# Substitutions in a nanobody against an Arm DNA-binding domain

A lysine, flanked by leucine and glycine, sits in a partly acidic loop of the Arm DNA-binding domain-containing protein from Candidatus Magnetaquicoccus inordinatus. That protein was the target, and the binder was a 121-residue nanobody. Every structure and outcome described here came from computation, with no laboratory measurement.

Target sequence: MIMAQGKITKRAVDAIQAGTADQFLWDTDLKGFGLKTTTAGKKMYIIQYRHSNRLRRYTIGAHGVLTPEQARKEAIDLLAKVANGEDPAE

Starting nanobody: QVQLQESGGGLVQAGGSLRLSCAASGRTDDDGFIGWFRQAPGKEREFVAAIIWGGKHTNYADSVKGRFTISRDNAKNTVYLQMNSLKPEDTAVYYCAALEFGGKGAVQFYWGQGTQVTVSS

Here is the predicted structure of the unmutated complex.
């Protein structure tokens, strides 16, 4: 598992190459918003949050279907639901 | 520990304006999400507007686009919601919320006490 922090932009996401382990890029602009790149090269936008003291991860959608900006907007909406007590990953 | 204090609510006639403030204390590094939510009587709390790190990104609910503006004063650690062209449908308790970083990319939210906005027709 490889983890990094940085601003999630189209340029940054497009530059990521698949490796021998899953990779995570955590957005510096919106905490809890990230990008997972699998060993097969799939790039998925995610959110990660605590719900009932448990760590939860929800997949928003694929890079290419969503732009980074669209995914960040979706992440804001989903995190708003988490703030209201919902668990999108349920 | 972060504490959020809302202010600026009140009674206003339709078409009027109000500016809400959310002062954050107990935080040395503001990152990520700070925003406004509202809850009308008998309804679920809903997202209104958010501002992200350094004021570079704003996001608005469709119902308030073009009427409300969120902004941030980093020096005062305060977020503002300028509400123009207010409608009776905007009547609600308005809450400020900010992210708490829970480690390893996880987040949870801090909430203020809320401030009442009442828009009379």
């Amino acid at each position: 598992m490889i983890m990094a922090q940085g601003k999630i932009t189209k340029r940054a996401v497009d530059a990521i190459q698949a490796g021998t382990a899953d990779q995570f890029l955590w957005d510096t602009d919106l905490k809890g918003f990230g990008l997972k790149t699998t060993t097969a090269g799939k790039k998925m936008y995610i959110i990660q949050y605590r719900h009932s003291n448990r760590l939860r991860r929800y997949t928003i959608g694929a890079h290419g279907v969503l732009t980074p900006e669209q995914a960040r907007k979706e992440a804001i909406d989903l995190l708003a639901k988490v703030a209201n007590g919902e668990d999108p990953a349920e | 520990q972060v504490q959020l204090q809302e202010s600026g609510g009140g009674l206003v006639q339709a078409g009027g304006s109000l500016r809400l403030s959310c002062a954050a204390s107990g935080r040395t590094d503001d990152d990520g999400f700070i925003g406004w939510f509202r809850q009308a009587p008998g309804k679920e709390r809903e997202f209104v507007a958010a501002i992200i790190w350094g004021g570079k990104h704003t996001n608005y609910a469709d119902s308030v686009k073009g009427r409300f503006t969120i902004s941030r004063d980093n020096a005062k650690n305060t977020v503002y919601l300028q509400m123009n062209s207010l409608k009776p449908e905007d009547t609600a308790v308005y809450y400020c919320a900010a992210l708490e970083f829970g480690g390893k990319g996880a987040v949870q939210f801090y909430w203020g006490q809320g401030t009442q906005v009442t828009v009379s027709s």

Numbering runs sequentially along each chain, not by an antibody scheme. Every substitution was made in the binder and judged against the parent sequence, the best design up to that point.

## Step 1: A50→V and F109→M

A50→V enlarged a CDR2 side chain, and F109→M replaced a CDR3 ring with a flexible chain. The starting design could not be placed reliably on the target, so neither old residue had known partners. Predicted binding weakened relative to the parent sequence. The variant was also unplaced, leaving no structural explanation.

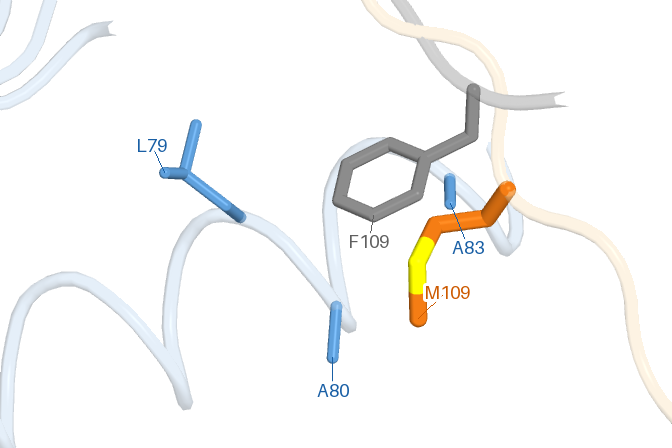
F109→M near target L79, A80 and A83, with the old side chain gray, the new one orange and target residues blue. Throughout, dashed lines are the polar contacts of just the one model drawn; the text counts only contacts that most of the models share.

## Step 2: F33→Y

F33→Y added a hydroxyl to a CDR1 ring whose contacts were still undefined. The models suggested that this binder might well hold the target less avidly. Its position remained uncertain, so the cause was unclear.

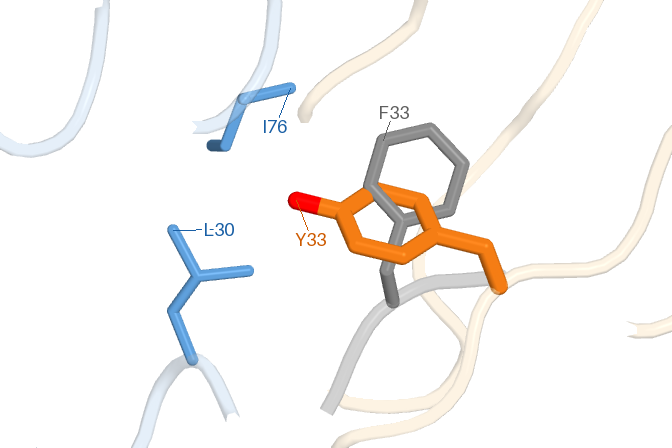
F33→Y with target L30 and I76.

## Step 3: D31→E

D31→E lengthened an acidic CDR1 side chain, again without known partners. The substitution was expected to leave affinity roughly intact. No dependable complex emerged, and the starting design remained the parent sequence.

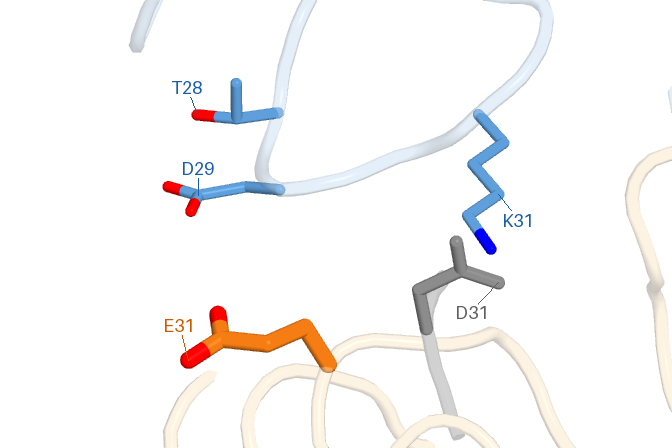
D31→E with target T28, D29 and K31.

## Step 4: G54→R and G105→A

G54→R in CDR2 and G105→A in CDR3 gave side chains to two glycines in the unplaced binder. Predicted binding went up, and both were carried forward.

The binder now had a credible position. R54 lay against target D29, while A105 grazed target M3 and Q48. A positive side chain plausibly suited the acidic loop, and replacing glycines may have steadied the binder's own loops, but neither substitution was tested alone.

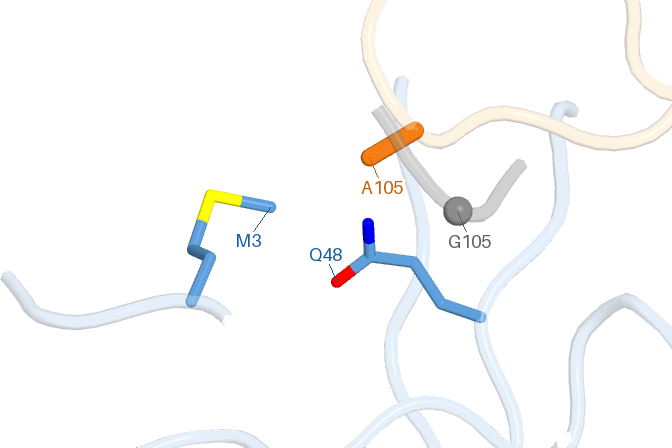
G105→A with target M3 and Q48.

## Step 5: F33→L

F33→L removed a ring that rested against target L30, I76 and A80. Computed binding stayed about level, and the parent sequence was retained.

Leucine kept L30 and I76 but missed A80. Elsewhere, binder L99 left target K31, E100 formed a salt bridge with it, D31 met target T28, and R45 hydrogen-bonded to the backbone of target A83. This nonpolar patch apparently did not require an aromatic ring.

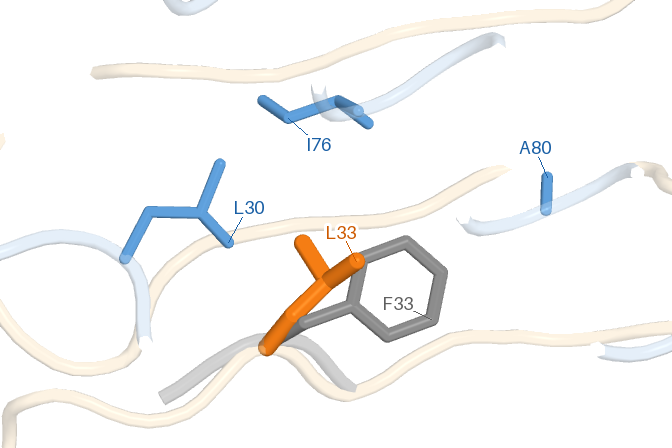
F33→L with target L30, I76 and A80.

## Step 6: D29→E

D29→E extended the binder's CDR1 aspartate, which formed a salt bridge with target K31. The modelled complex seemed about as tightly bound, and the substitution was not kept. Glutamate made no lasting contact, suggesting that this particular bridge contributed little.

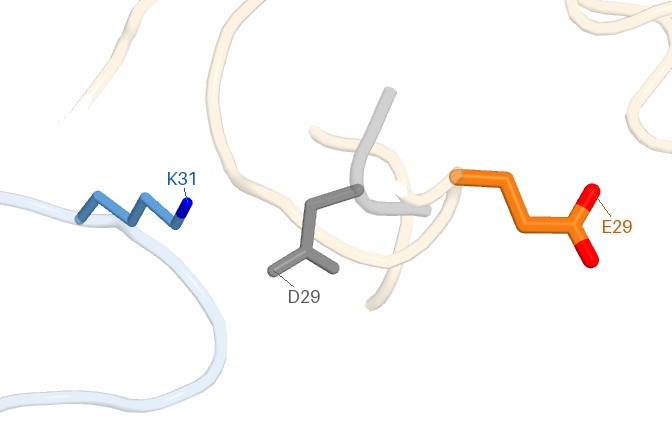
Binder D29→E with target K31.

## Step 7: F101→I

F101→I changed a CDR3 residue lying against target K31. Predicted binding was essentially unchanged, so the parent sequence stood. Isoleucine kept the contact, probably because the hydrocarbon stem of a lysine can accommodate either nonpolar partner.

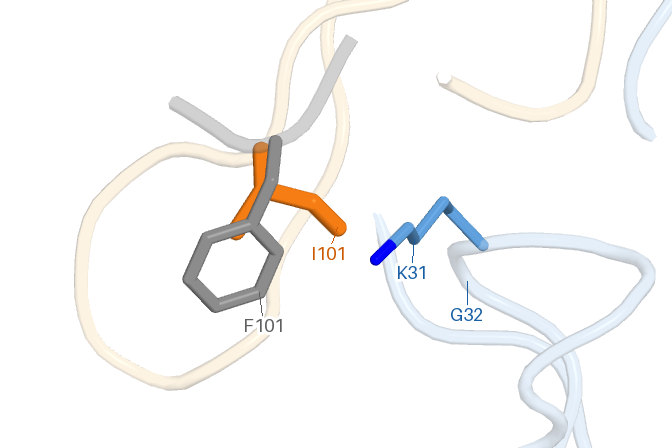
F101→I with target K31 and G32.

## Step 8: I52→L and N59→F

I52→L and N59→F both fell in CDR2. I52 had nestled among target D29, L30, R72 and I76, while N59 hydrogen-bonded to target K73 and D77 and touched I76. The variant was predicted to bind far less avidly.

It could no longer be placed with confidence. Phenylalanine cannot make asparagine's side-chain hydrogen bonds, and leucine branches differently from isoleucine, so either may have contributed.

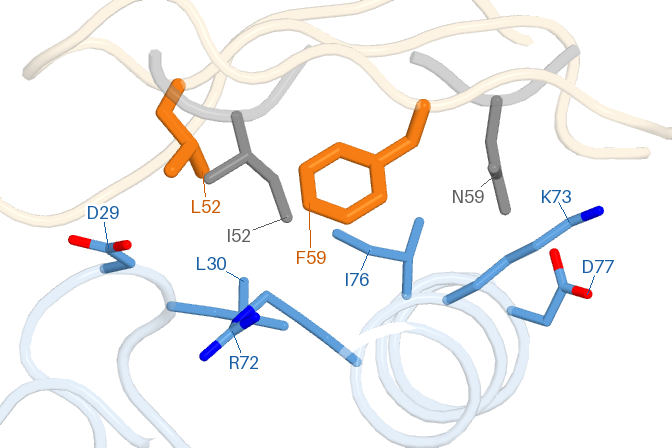
I52→L and N59→F with target D29, L30, R72, K73, I76 and D77.

## Step 9: N59→Y

N59→Y altered only the asparagine bonded to target K73 and D77. It was expected to lower affinity, and the binder's placement became uncertain. Tyrosine can hydrogen-bond, but its hydroxyl lies at the far end of a bulky ring. Together with step 8, this suggested that the charged helix surface suited a compact polar partner.

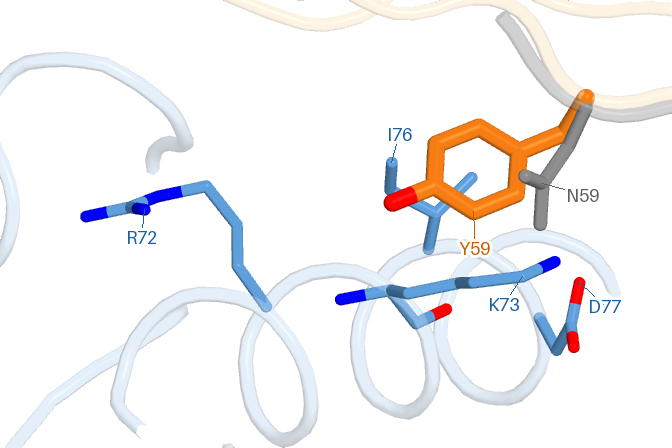
N59→Y laid onto the earlier design's pose, with target R72, K73, I76 and D77.

## Step 10: I52→P and L99→V

I52→P changed the residue spanning target D29, L30, R72 and I76, and L99→V shortened a CDR3 side chain touching target K31 and L79. Predicted binding fell sharply.

No reliable arrangement remained. Proline may have distorted CDR2, and valine may have fallen short of its partners, but the effects could not be separated.

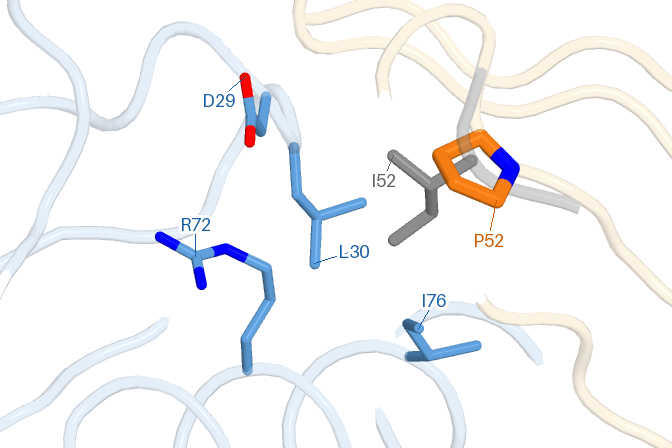
I52→P laid onto the earlier design's pose, with target D29, L30, R72 and I76.

## Step 11: G32→D

G32→D placed an acid at a binder CDR1 position that had just brushed target D29. Computed binding went down, and the models no longer settled on a complex. Repulsion was a plausible cause, since the new charge adjoined three binder aspartates and would have approached the target's own.

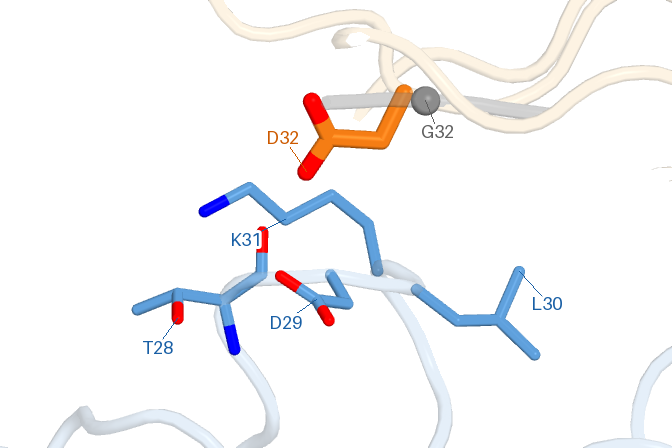
Binder G32→D with target T28, D29, L30 and K31.

## Step 12: D31→E and A50→Q

D31→E lengthened a residue in light contact with target T28, D29 and L30, while A50→Q enlarged one that skimmed target I76. The predicted complex seemed much more loosely bound and lacked a trustworthy geometry.

D31→E had been neutral in step 3, which cast suspicion on a long polar glutamine beside nonpolar I76. That earlier comparison involved an unplaced binder, however, so the inference was weak.

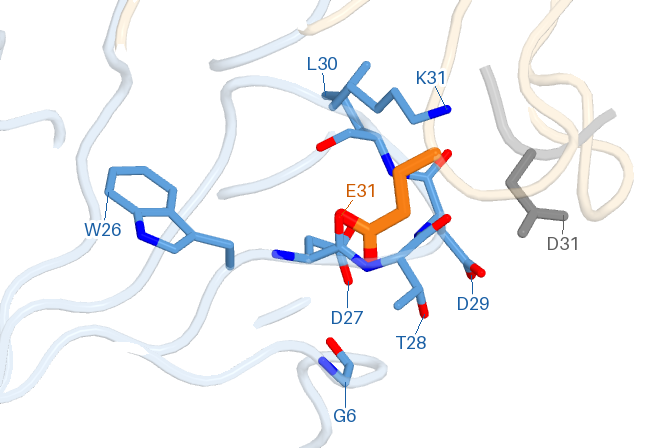
D31→E laid onto the earlier design's pose, with the target loop around T28, D29, L30 and K31.

## Step 13: A105→L

A105→L enlarged the CDR3 residue at the edge of target M3 and Q48. Predicted binding was about equal to that of the parent sequence, which was retained.

Leucine settled against target M3 and W26. Binder R45 hydrogen-bonded to the backbone of target A83, E100 paired with target K31, and the K104 backbone bonded to target Q48. There was evidently room for leucine, though the added contacts brought no clear benefit.

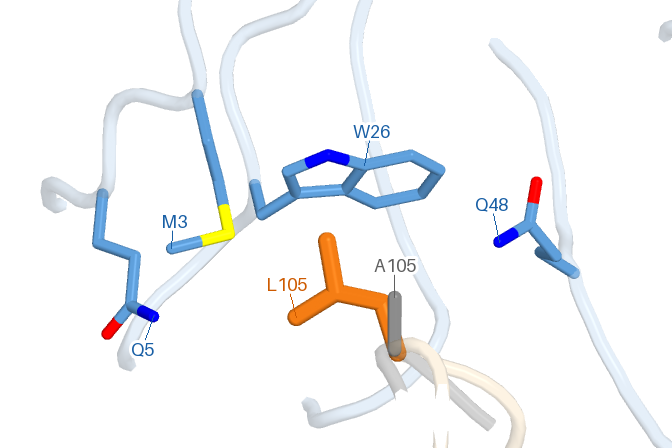
A105→L with target M3, Q5, W26 and Q48.

## Step 14: F101→I and F109→A

F101→I and F109→A removed two CDR3 rings, the first touching target K31 and the second target L79 and A83. Predicted binding improved, and both substitutions entered the parent sequence.

I101 still met K31, whereas A109 touched only A83. Binder L99 exchanged target K31 for A83, and A106 lost its contact with target R50. Since F101→I alone had been neutral, the gain probably involved F109→A, by itself or in combination. The smaller side chain may have let CDR3 sit more comfortably on the helix.

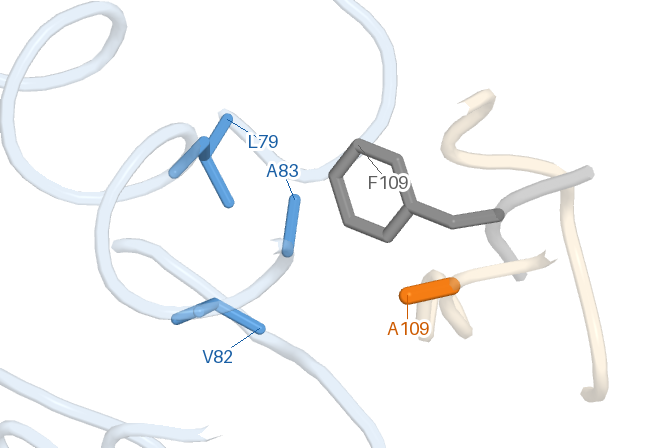
F109→A with target L79, V82 and A83.

## Step 15: G32→Y and V107→S

G32→Y added a ring where the binder glanced off target K31. V107→S changed a CDR3 residue that touched target K31 and Y49 and shared backbone hydrogen bonds with target Q48 and R50. The variant was predicted to bind much as before and was not adopted.

Y32 found no consistent partner, and S107 lay against R50 without those backbone bonds. Binder K104 and A105 picked up target W26 and Q48, respectively, perhaps compensating, while binder K56 approached the like-charged target K7. Tolerance of tyrosine hinted that charge, more than size, had been the difficulty in step 11.

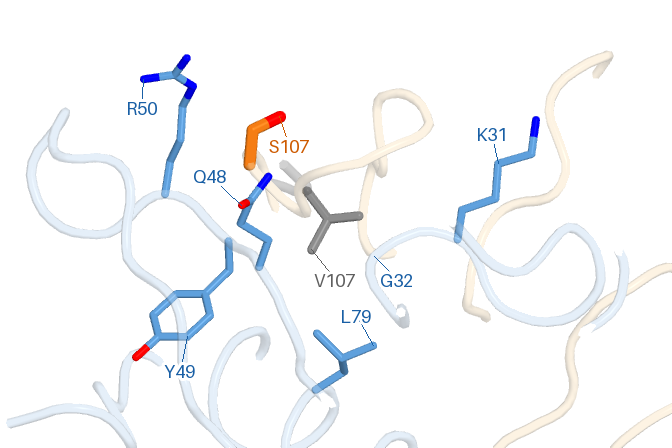
V107→S with target K31, Q48, Y49 and R50.

## Step 16: F33→V and V107→P

F33→V shrank a residue now resting on target A80, and V107→P altered the valine paired with the backbone of target Q48 and R50. The combination was expected to lower affinity greatly.

The binder lost its defined position. Proline lacks an amide hydrogen and restricts the backbone, so it may have disrupted strand pairing more broadly than serine did. Valine at position 33 may also have been too short.

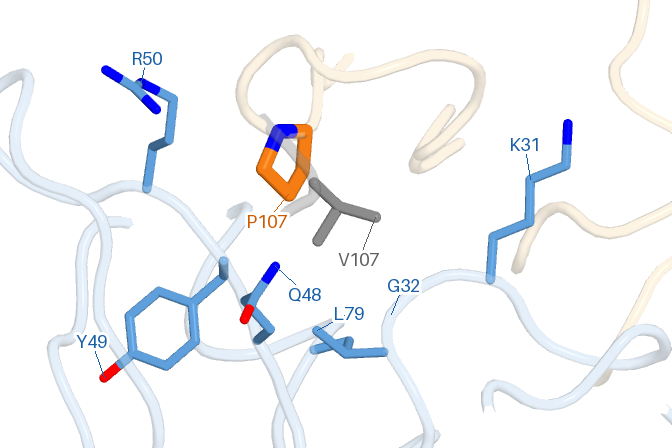
V107→P with target K31, Q48, Y49 and R50.

## Step 17: T58→S

T58→S removed a methyl group from a CDR2 residue with no persistent target contact. Predicted binding rose, and serine was kept.

S58 lightly touched target K73 and I76, while binder H57 lost a hydrogen bond to target D29. A small loop adjustment was possible, but these contacts did not explain the gain.

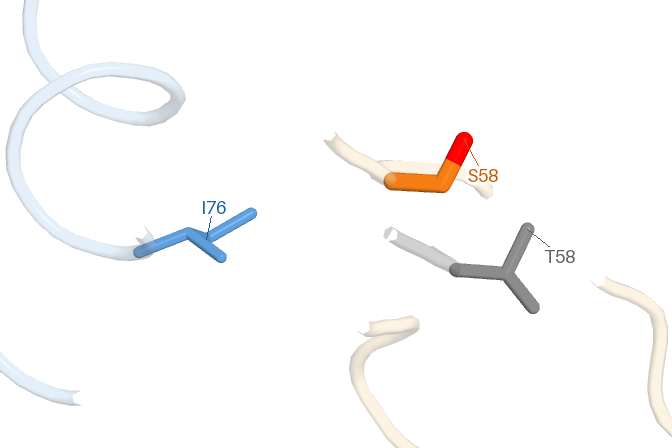
T58→S with target I76.

## Step 18: H57→E

H57→E replaced a CDR2 histidine that lay against target R72 and hydrogen-bonded to it. Computed binding went up, and glutamate was carried forward.

E57 formed a salt bridge with R72 and also touched target K73, while binder D31 gained a backbone hydrogen bond with target K31. Attraction to the basic helix surface apparently outweighed repulsion from nearby target D29.

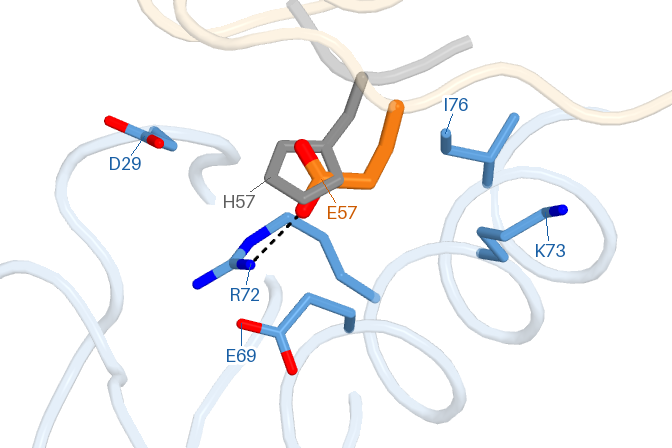
H57→E with target D29, E69, R72, K73 and I76.

## What the target wants from a binder

The best design combined G54→R, H57→E, T58→S, F101→I, G105→A and F109→A. It had a confidently modelled interface and was predicted to bind far better than the starting design.

Final nanobody: QVQLQESGGGLVQAGGSLRLSCAASGRTDDDGFIGWFRQAPGKEREFVAAIIWRGKESNYADSVKGRFTISRDNAKNTVYLQMNSLKPEDTAVYYCAALEIGGKAAVQAYWGQGTQVTVSS

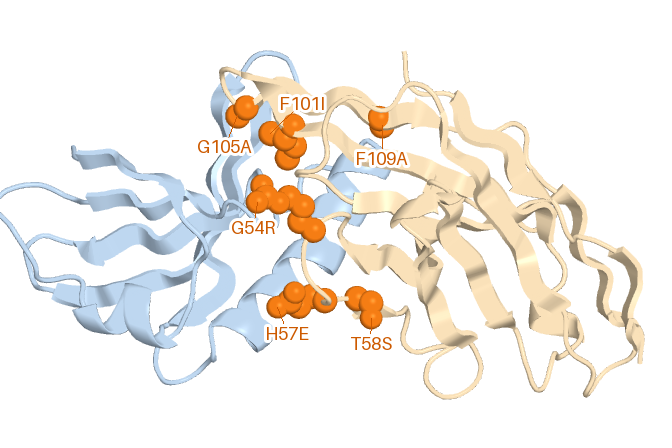
The final complex, with the target pale blue, the binder pale orange and side chains that differ from the start as orange spheres.

The predictions favored nonpolar cover for the target helix from I76 to A83. Binder I52 linked target I76 to the L30 loop, while F33, L99, I101, V107 and a small A109 lay along the rest. Framework F37 and F47 met target A80, and R45 hydrogen-bonded to target N84, although these framework positions were never varied.

At the charged end of the helix, the models favored an acid at binder position 57 facing target R72, serine at 58, and compact, polar N59 beside target K73. In the target loop, D29 met binder R54, and K31 paired with binder D31. The binder backbone at K104 and A105 hydrogen-bonded to the target strand at R50.

The predictions argued against aromatic residues at binder position 59, aspartate at 32 and, less securely, tyrosine at 33. Replacing I52, enlarging A50, shortening L99, and introducing valine at 33 or proline at 107 also warranted caution, though each appeared only in a paired substitution.